The target is the RNA polymerase sigma-70 region 4 domain-containing protein from the Patescibacteria group.

Target sequence: MSSKANKTVGYLLSLIKSSDKLNAREKDILTGRIKGETLKKIGKRYEVTAERIRQKEEEAILKLKKNIYQLILFSKLDNKINK

Starting nanobody, numbered sequentially along its chain: QVQLVESGGGLVQAGDSLRLSCAASGRTFLINAIAWFRQAPGKEREFVAAIKWLGSSTYYADSVRGRFTISKDNAKNTVNLRMNSLKSEDTAIYYCAAQSILQLVVSPDPEEYAYWGQGTQVTVSS

Backbone model:
């Protein structure tokens, strides 16, 4: 398993945990998605459709848009350096 | 709010080549990877190929490796699937799908794809 993927996961989880823009459900949804949960599985947990979870995921990502983009760009630069 | 539109499907003869295109629009920063899936009548959707949205890594199902090539045109926000040496078993509706930027590992499981196009038919006659 790549240490770069583990670093990016750690940064994303920390960003989500520390956000004052996300409610607890939004944090749970984004955390689950980062950890590999499907939209369907999360939807079952909240008794809503997978499409509803997709919408909630998108809304939550938009609240953190700039920070998420910066993390992804950082991960790409780290890959180049480690080659 | 990612829109995906497939084009390039059609009827061809076995052995022919065909090029599919997937145009992405809207909030494309939400995308980790674009993949092609296909679904033949009476079958489940099957992974065909994927490409990372940022970067150039590509992934292929064993059944198409060596025959199909996935590529992207960053200027046009399109992903292309060039299909060579087509066989009758390649007949299917081909779907373009996008994986959320939060999912860092490209997956062959259609349930891990958040955004879907409406599909384009490819029919290969012998």
């Amino acid at each position: 398993m790549s240490s770069k993927a583990n670093k990016t996961v750690g940064y994303l989880l920390s960003l989500i945990k520390s956000s004052d823009k996300l409610n607890a459900r939004e944090k749970d949804i984004l955390t689950g998605r980062i950890k590999g949960e499907t939209l369907k599985k999360i939807g079952k947990r909240y008794e809503v459709t997978a499409e509803r979870i997709r919408q909630k995921e998108e809304e939550a990502i938009l609240k953190l848009k700039k920070n998420i983009y910066q993390l992804i760009l950082f991960s790409k630069l780290d890959n180049k350096i480690n080659k | 709010q990612v829109q995906l539109v497939e084009s390039g499907g059609g009827l061809v003869q076995a052995g022919d080549s065909l090029r599919l295109s997937c145009a992405a629009s809207g909030r494309t920063f939400l995308i980790n990877a674009i993949a092609w899936f296909r679904q033949a009548p009476g079958k489940e959707r099957e992974f065909v190929a994927a490409i990372k949205w940022l970067g150039s890594s590509t992934y292929y199902a064993d059944s198409v490796r060596g025959r199909f090539t996935i590529s992207k045109d960053n200027a046009k926000n399109t992903v292309n699937l060039r299909m060579n040496s087509l066989k009758s078993e390649d007949t299917a509706i081909y779907y373009c799908a996008a994986q959320s930027i939060l999912q860092l590992v490209v997956s062959p499981d259609p349930e891990e794809y958040a955004y879907w196009g409406q599909g384009t038919q490819v029919t290969v006659s012998s």

All structures and binding outcomes here are computed, and none is measured.

## Trial 1: F29->Y

Can the binder's F29->Y variant out-bind the starting design in the prediction?

Result: No, it falls short. In CDR1, F29 rests against the target's L62 and K65. Tyrosine adds a polar hydroxyl to the ring, which may suit that surface less well, but the variant cannot be placed reliably enough to tell. The starting design remains the best design so far.

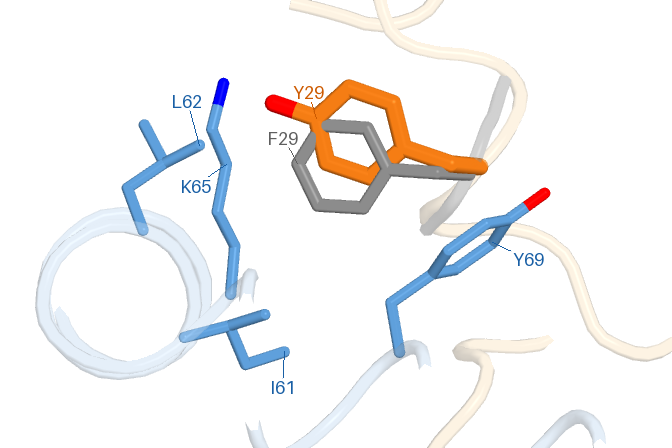
F29->Y near target I61, L62, K65 and Y69, with the old side chain gray, the new one orange and target residues blue. Each close-up shows one of several predicted models, with close polar atoms joined by dashes; the description keeps to bonds found in a majority of the models.

## Trial 2: G55->D

Is the predicted interaction likely to be reinforced by G55->D in the binder's CDR2?

Result: No, it is likely left about as is. G55 has no lasting contact with the target, and aspartate only grazes the target's K76, so the opposite charges seem to gain little. The binder's Q1 also picks up a hydrogen bond to target R54. The substitution is not kept.

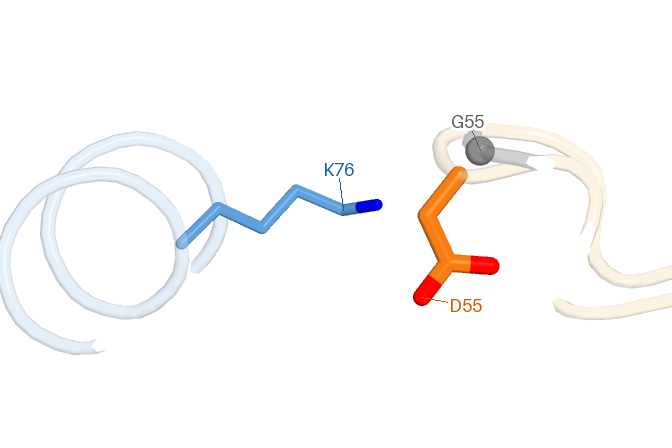
G55->D beside target K76.

## Trial 3: F29->Y, G55->V, S100->D, L104->S

Should I prioritize F29->Y, G55->V, S100->D and L104->S together when choosing binders to make?

Result: No, deprioritize the set; predicted binding falls. In CDR3, S100 hydrogen-bonds to the target's E57, and L104 lies against target T8 and L12. Aspartate could repel E57, while serine offers less hydrophobic surface than leucine. The variant's position is uncertain, and no single substitution can be blamed.

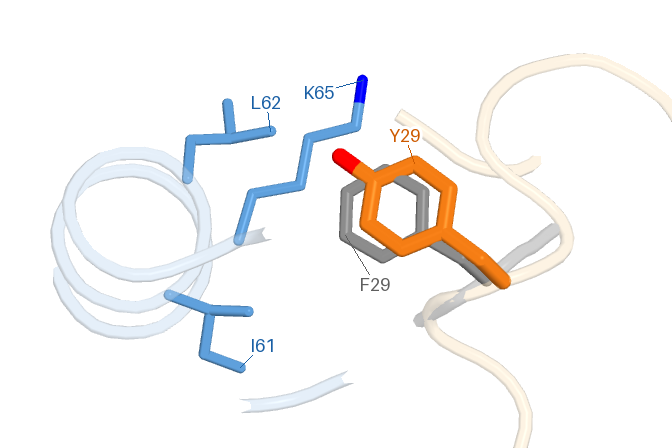
F29->Y near target I61, L62 and K65, with the variant laid onto the earlier design's pose.

## Trial 4: F29->L, S100->G, E111->R, A114->S

Do F29->L, S100->G, E111->R and A114->S reduce the binder's modelled hold on the target?

Result: Yes, the hold is reduced, and the set is dropped. The binder's E111 forms a salt bridge with target K40, and arginine would turn that attraction into repulsion. Glycine at 100 removes the hydroxyl that bonds to target E57. Either could matter, but four simultaneous changes and no dependable structure leave the cause open.

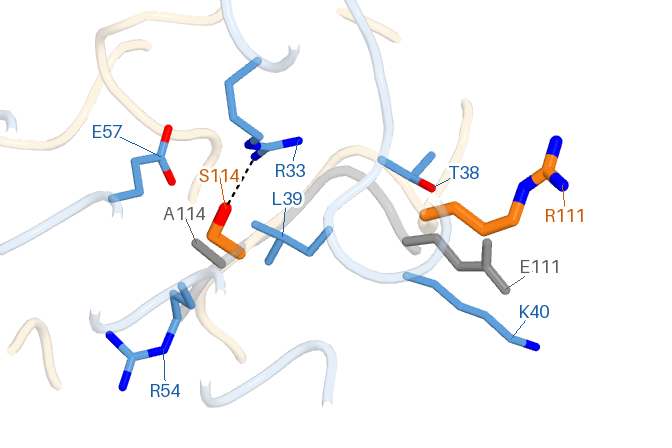
A114->S and E111->R near target R33, T38, L39, K40, R54 and E57.

## Trial 5: Y115->L

Does Y115->L in CDR3 reduce the binder's predicted affinity?

Result: Yes, it reduces it, so tyrosine stays. Y115 leans on the target's R54 and hydrogen-bonds to its E58. Leucine has neither a flat ring to lay against arginine nor a hydroxyl to offer glutamate. That is a plausible explanation, although the variant's own contacts are unresolved.

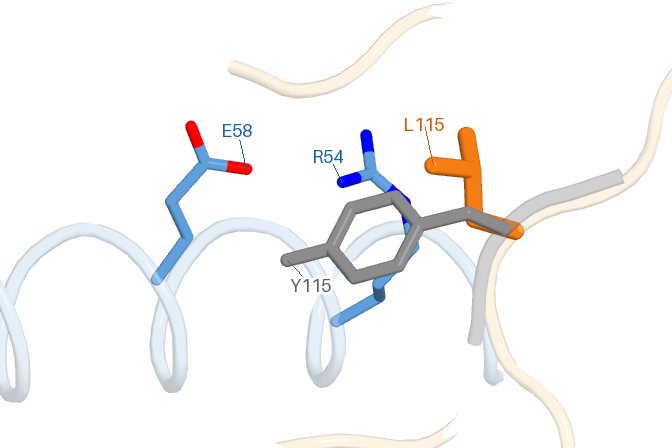
Y115->L near target R54 and E58, with the variant laid onto the earlier design's pose.

## Trial 6: A114->N

Can the binder's A114->N variant out-bind the best design so far in the prediction?

Result: Yes, it can. Alanine at this CDR3 position simply sits against the target's R54. Asparagine keeps that contact and adds hydrogen bonds to target R33 and E57. Its amide can both accept and donate, which probably suits these oppositely charged partners. Elsewhere, binder L54 meets target Y69, and binder L102 meets target E57. This becomes the best design so far.

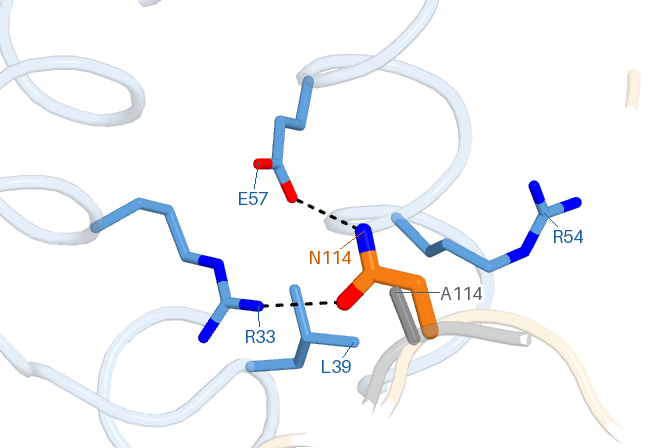
A114->N among target R33, L39, R54 and E57.

## Trial 7: N114->I

Is the predicted interaction likely to be reinforced by N114->I in the binder?

Result: No, it is likely undermined severely. Isoleucine cannot replace the side-chain hydrogen bonds to target R33 and E57. Its branched, nonpolar bulk may also sit badly among charges, though no trustworthy structure emerges to show this. N114 stays.

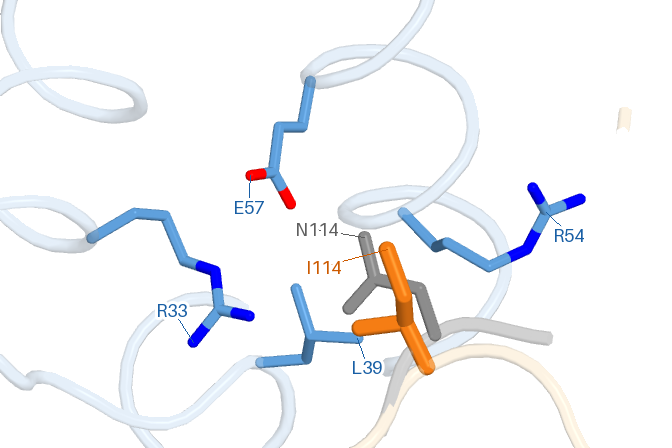
N114->I among target R33, L39, R54 and E57.

## Trial 8: L102->A

Should I prioritize L102->A in the binder's CDR3?

Result: No, deprioritize it; predicted binding falls sharply. L102 nestles among the target's L30, I34, I61 and I68 and also touches its E57. Alanine would probably leave much of this hydrophobic patch uncovered, and the variant finds no clear position on the target.

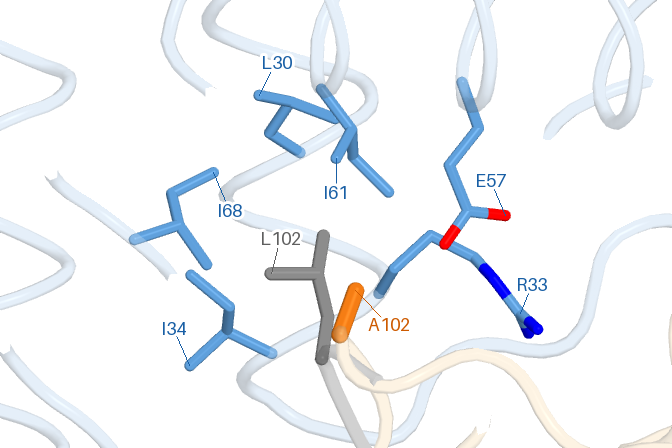
L102->A near target L30, R33, I34, E57, I61 and I68, with the variant laid onto the earlier design's pose.

## Trial 9: Y115->R

Does Y115->R reduce the binder's modelled hold on the target?

Result: Yes, the hold is greatly reduced, and Y115 stays. Arginine might pair with the target's E58, but it would also bring positive charge next to target R54. The variant's placement is unreliable. Together with the leucine result, this suggests the site favors tyrosine's combination of ring and hydroxyl.

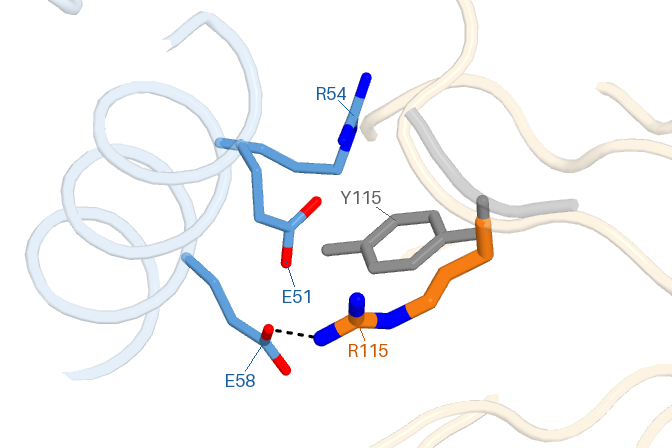
Y115->R near target E51, R54 and E58.

## Trial 10: F29->Y, L54->Q, S100->Y, Y115->Q

Do F29->Y, L54->Q, S100->Y and Y115->Q reduce the binder's predicted affinity?

Result: Yes, they reduce it greatly, and none is kept. The binder's L54 in CDR2 touches target Y69 and K76, with a backbone hydrogen bond to K76. Glutamine makes that position more polar and removes the ring at 115, while tyrosine at 100 could crowd target E57. These effects cannot be separated, and the variant's structure is uncertain.

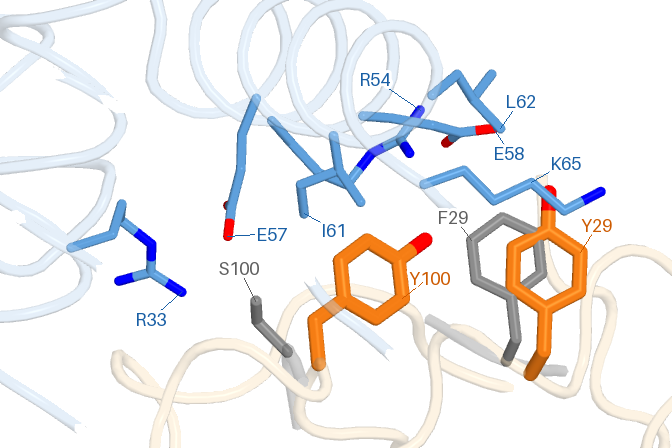
F29->Y and S100->Y near target R33, R54, E57, E58, I61, L62 and K65, with the variant laid onto the earlier design's pose.

## Trial 11: N114->E

Can the binder's N114->E variant out-bind the best design so far in the prediction?

Result: No, it falls far short. A negative charge might seem a good match for the target's R33 and R54, but target E57 is also close. Glutamate is longer than asparagine and cannot ordinarily donate a hydrogen bond to E57. Lacking a convincing structure, we can only infer a mismatch in length or charge.

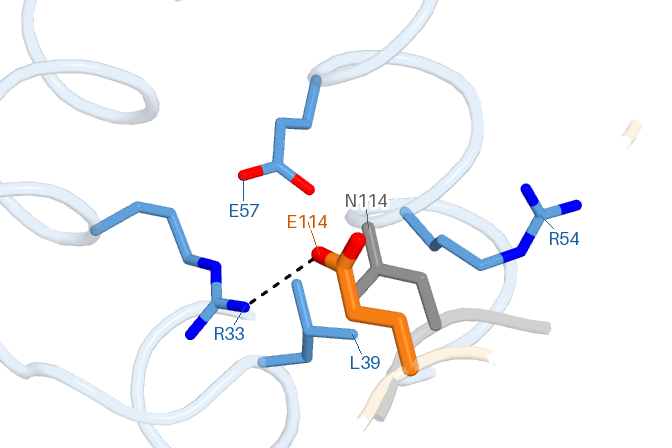
N114->E among target R33, L39, R54 and E57.

## Trial 12: F29->Q, L54->W, L102->Y, N114->D

Is the predicted interaction likely to be reinforced by F29->Q, L54->W, L102->Y and N114->D in the binder?

Result: No, it is likely undermined severely, and the set is dropped. Tyrosine at 102 may be too bulky for the hydrophobic patch around target I34 and I61. Aspartate at 114 keeps asparagine's size but loses its hydrogen-bond donor beside target E57. The complex is poorly defined, and the changes at 29 and 54 could contribute too.

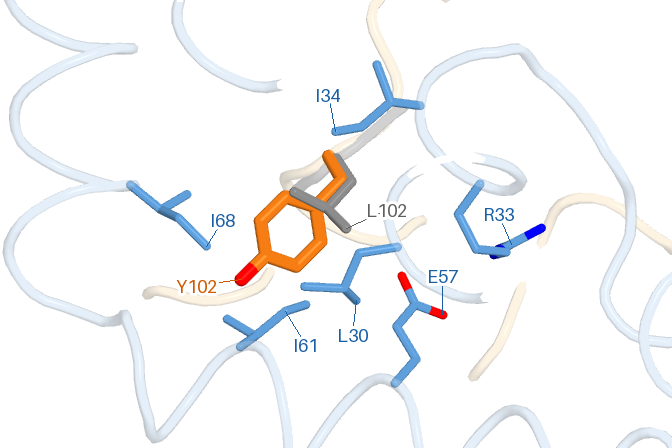
L102->Y near target L30, R33, I34, E57, I61 and I68, with the variant laid onto the earlier design's pose.

## Trial 13: E112->Q

Should I prioritize E112->Q in the binder's CDR3?

Result: Yes, prioritize it; predicted binding rises. E112 only brushes the target's R33, G36 and T38. Glutamine forms a hydrogen bond to the backbone of G36, in a target loop. Its amide can donate to a backbone carbonyl where a charged glutamate cannot, which may explain the gain. Binder L102 loses its contact with target E57. The best design so far now carries Q112 and N114.

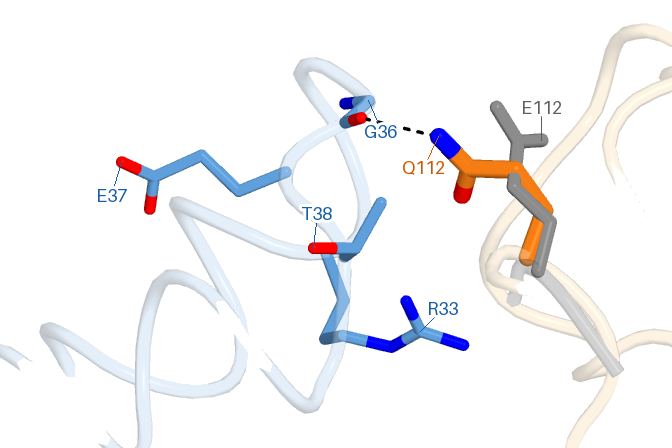
E112->Q near target R33, G36, E37 and T38.

## Trial 14: L102->E

Does L102->E reduce the binder's modelled hold on the target?

Result: Yes, the hold is greatly reduced. Glutamate would put a charge among the target's L30, I34, I61 and I68, where shedding its surrounding water is probably costly. The variant cannot be positioned with confidence. Like the alanine result, this points to a need for hydrophobic bulk, and L102 stays.

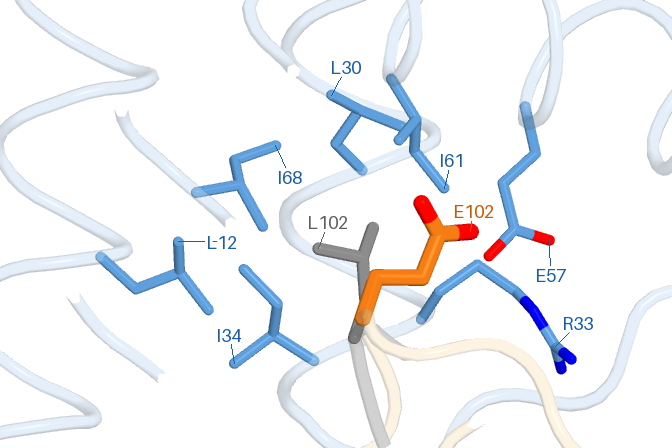
L102->E near target L12, L30, R33, I34, E57, I61 and I68, with the variant laid onto the earlier design's pose.

## Trial 15: N114->Y

Does N114->Y reduce the binder's predicted affinity?

Result: Yes, it reduces it greatly. Tyrosine lies against the target's L39 and R54, but the hydrogen bonds to target R33 and E57 disappear. Binder R27 also loses touch with target L62, and binder I101 with target I61, suggesting that the large ring disturbs the wider fit. Asparagine stays, having outperformed alanine, isoleucine, glutamate and tyrosine in the predictions.

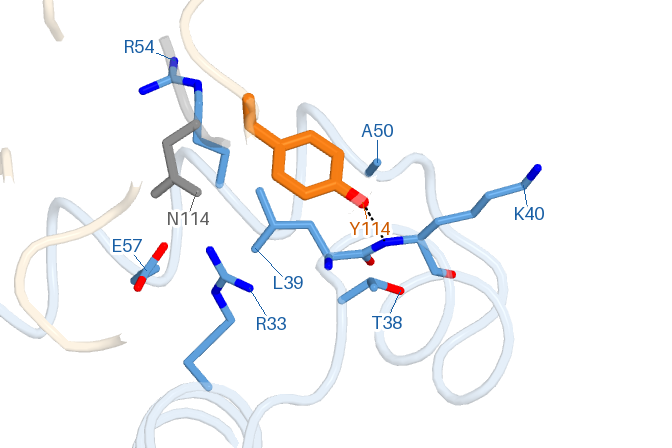
N114->Y near target R33, T38, L39, K40, A50, R54 and E57.

## Trial 16: F29->L, L54->I, G55->K, I101->M

Can a binder with F29->L, L54->I, G55->K and I101->M out-bind the best design so far in the prediction?

Result: No, it falls short. F29 by now touches the target's K65 and Y69, whereas leucine makes no lasting contact. Binder L54 reaches target Y69, L73 and K76, but isoleucine only skims K76. Lysine at 55 brings a like charge near target K4. Methionine at 101 keeps target I61 and trades I72 for I68, which binder L102 no longer touches. Lost packing and repulsion may both contribute.

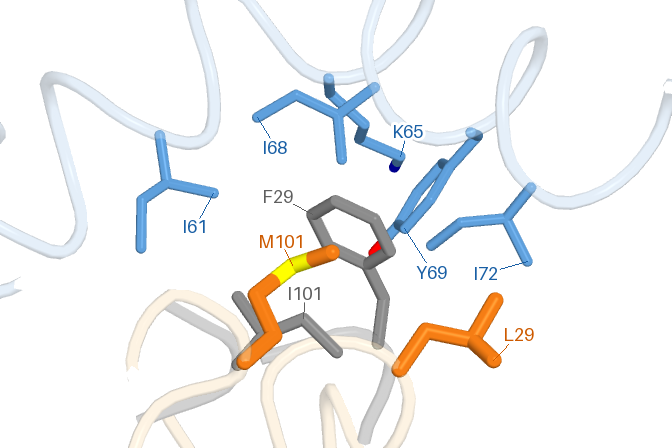
I101->M and F29->L near target I61, K65, I68, Y69 and I72.

## Trial 17: F29->Y

Is the predicted interaction likely to be reinforced by F29->Y, now that the binder carries Q112 and N114?

Result: No, it is likely undermined. Tyrosine keeps the contact with target Y69 and exchanges K65 for L62, while binder L102 regains target E57. These contacts do not explain the decline, but it agrees with the first trial. F29 is retained.

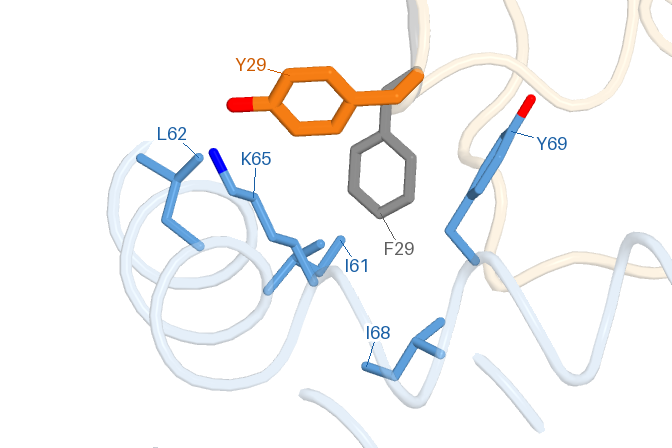
F29->Y near target I61, L62, K65, I68 and Y69.

## Trial 18: F29->V, N32->G, L54->G, L102->I

Should I prioritize F29->V, N32->G, L54->G and L102->I together in the binder?

Result: Yes, prioritize the set; predicted binding rises. Valine at 29 meets the target's I72 in place of K65 and Y69. Isoleucine at 102 stays hydrophobic, keeping target I34 and reaching L12 while giving up target L30, I61 and I68. Position 32 in CDR1 has no stable contact before or after, and glycine at 54 leaves only a faint touch on target K76.

Elsewhere, binder L30 gains target L62, binder Q103 hydrogen-bonds to the backbone of target R33, and binder Q112 also bonds to R33. The smaller side chains may let the loops settle differently, but no single substitution can take the credit. All four enter the best design so far.

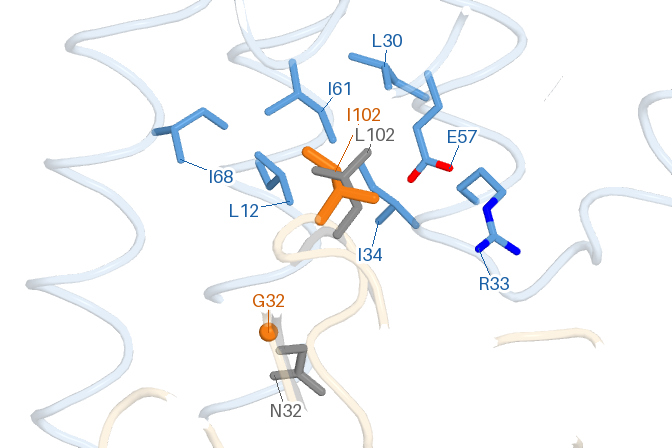
L102->I and N32->G near target L12, L30, R33, I34, E57, I61 and I68.

## Trial 19: V29->A, S100->A, I102->E, D109->G

Do V29->A, S100->A, I102->E and D109->G reduce the binder's modelled hold on the target?

Result: Yes, the hold is greatly reduced, and none is kept. The alanines shorten the side chain facing target I72 and remove the hydroxyl bonded to target E57. D109 in CDR3 has only a glancing contact with target T38. Glutamate at 102, beside target L12 and I34, is a suspect because it was harmful alone, but the grouped changes and uncertain structure prevent a firm assignment.

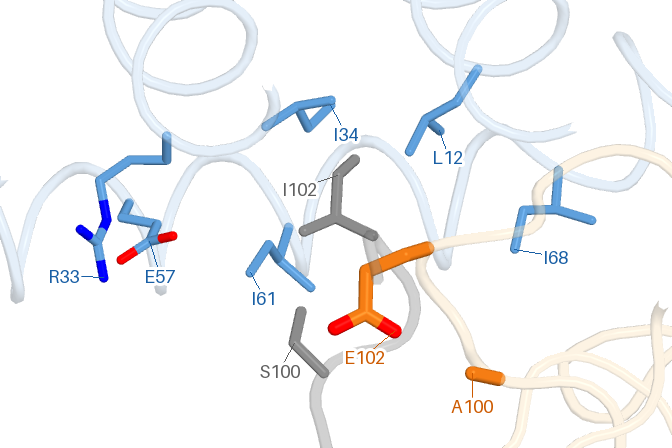
I102->E and S100->A near target L12, R33, I34, E57, I61 and I68.

## The final design

The overall best comes from trial 18 and carries F29->V, N32->G, L54->G, L102->I, E112->Q and A114->N. It is predicted to bind far better than the starting design, with moderate confidence in the modelled interface.

Final sequence: QVQLVESGGGLVQAGDSLRLSCAASGRTVLIGAIAWFRQAPGKEREFVAAIKWGGSSTYYADSVRGRFTISKDNAKNTVNLRMNSLKSEDTAIYYCAAQSIIQLVVSPDPEQYNYWGQGTQVTVSS

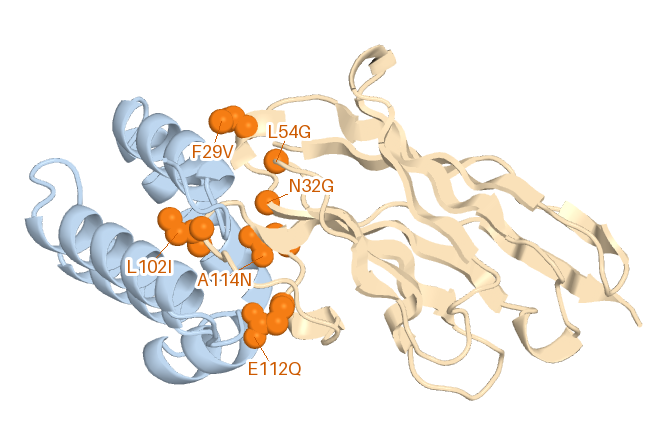
The whole final complex, with the target pale blue, the binder pale orange and side chains that differ from the start as orange spheres.

## What this target wants from a binder

The predictions favor hydrophobic side chains against the target's helices, with CDR3 carrying most of the interface. Binder position 102 suits leucine or isoleucine next to target I34. In the final model, binder I101 covers target I61 and I72, and binder L104 covers target T8 and V9. From CDR1, V29 meets target I72, and R27 and L30 meet target L62. Most of these neighboring positions were never changed alone, so their preferences are less certain.

At the target's charged surface, the predictions favor neutral hydrogen-bonding groups. The best-supported are asparagine at binder 114 for target R33 and E57, glutamine at 112 for the backbone of target G36, and tyrosine at 115 for target R54 and E58. Binder S100 and Q103 add hydrogen bonds to target E57 and R33, respectively.

The predictions argue against alanine or glutamate at binder 102, against isoleucine, glutamate or tyrosine at 114, against leucine or arginine at 115, and against tyrosine at 29.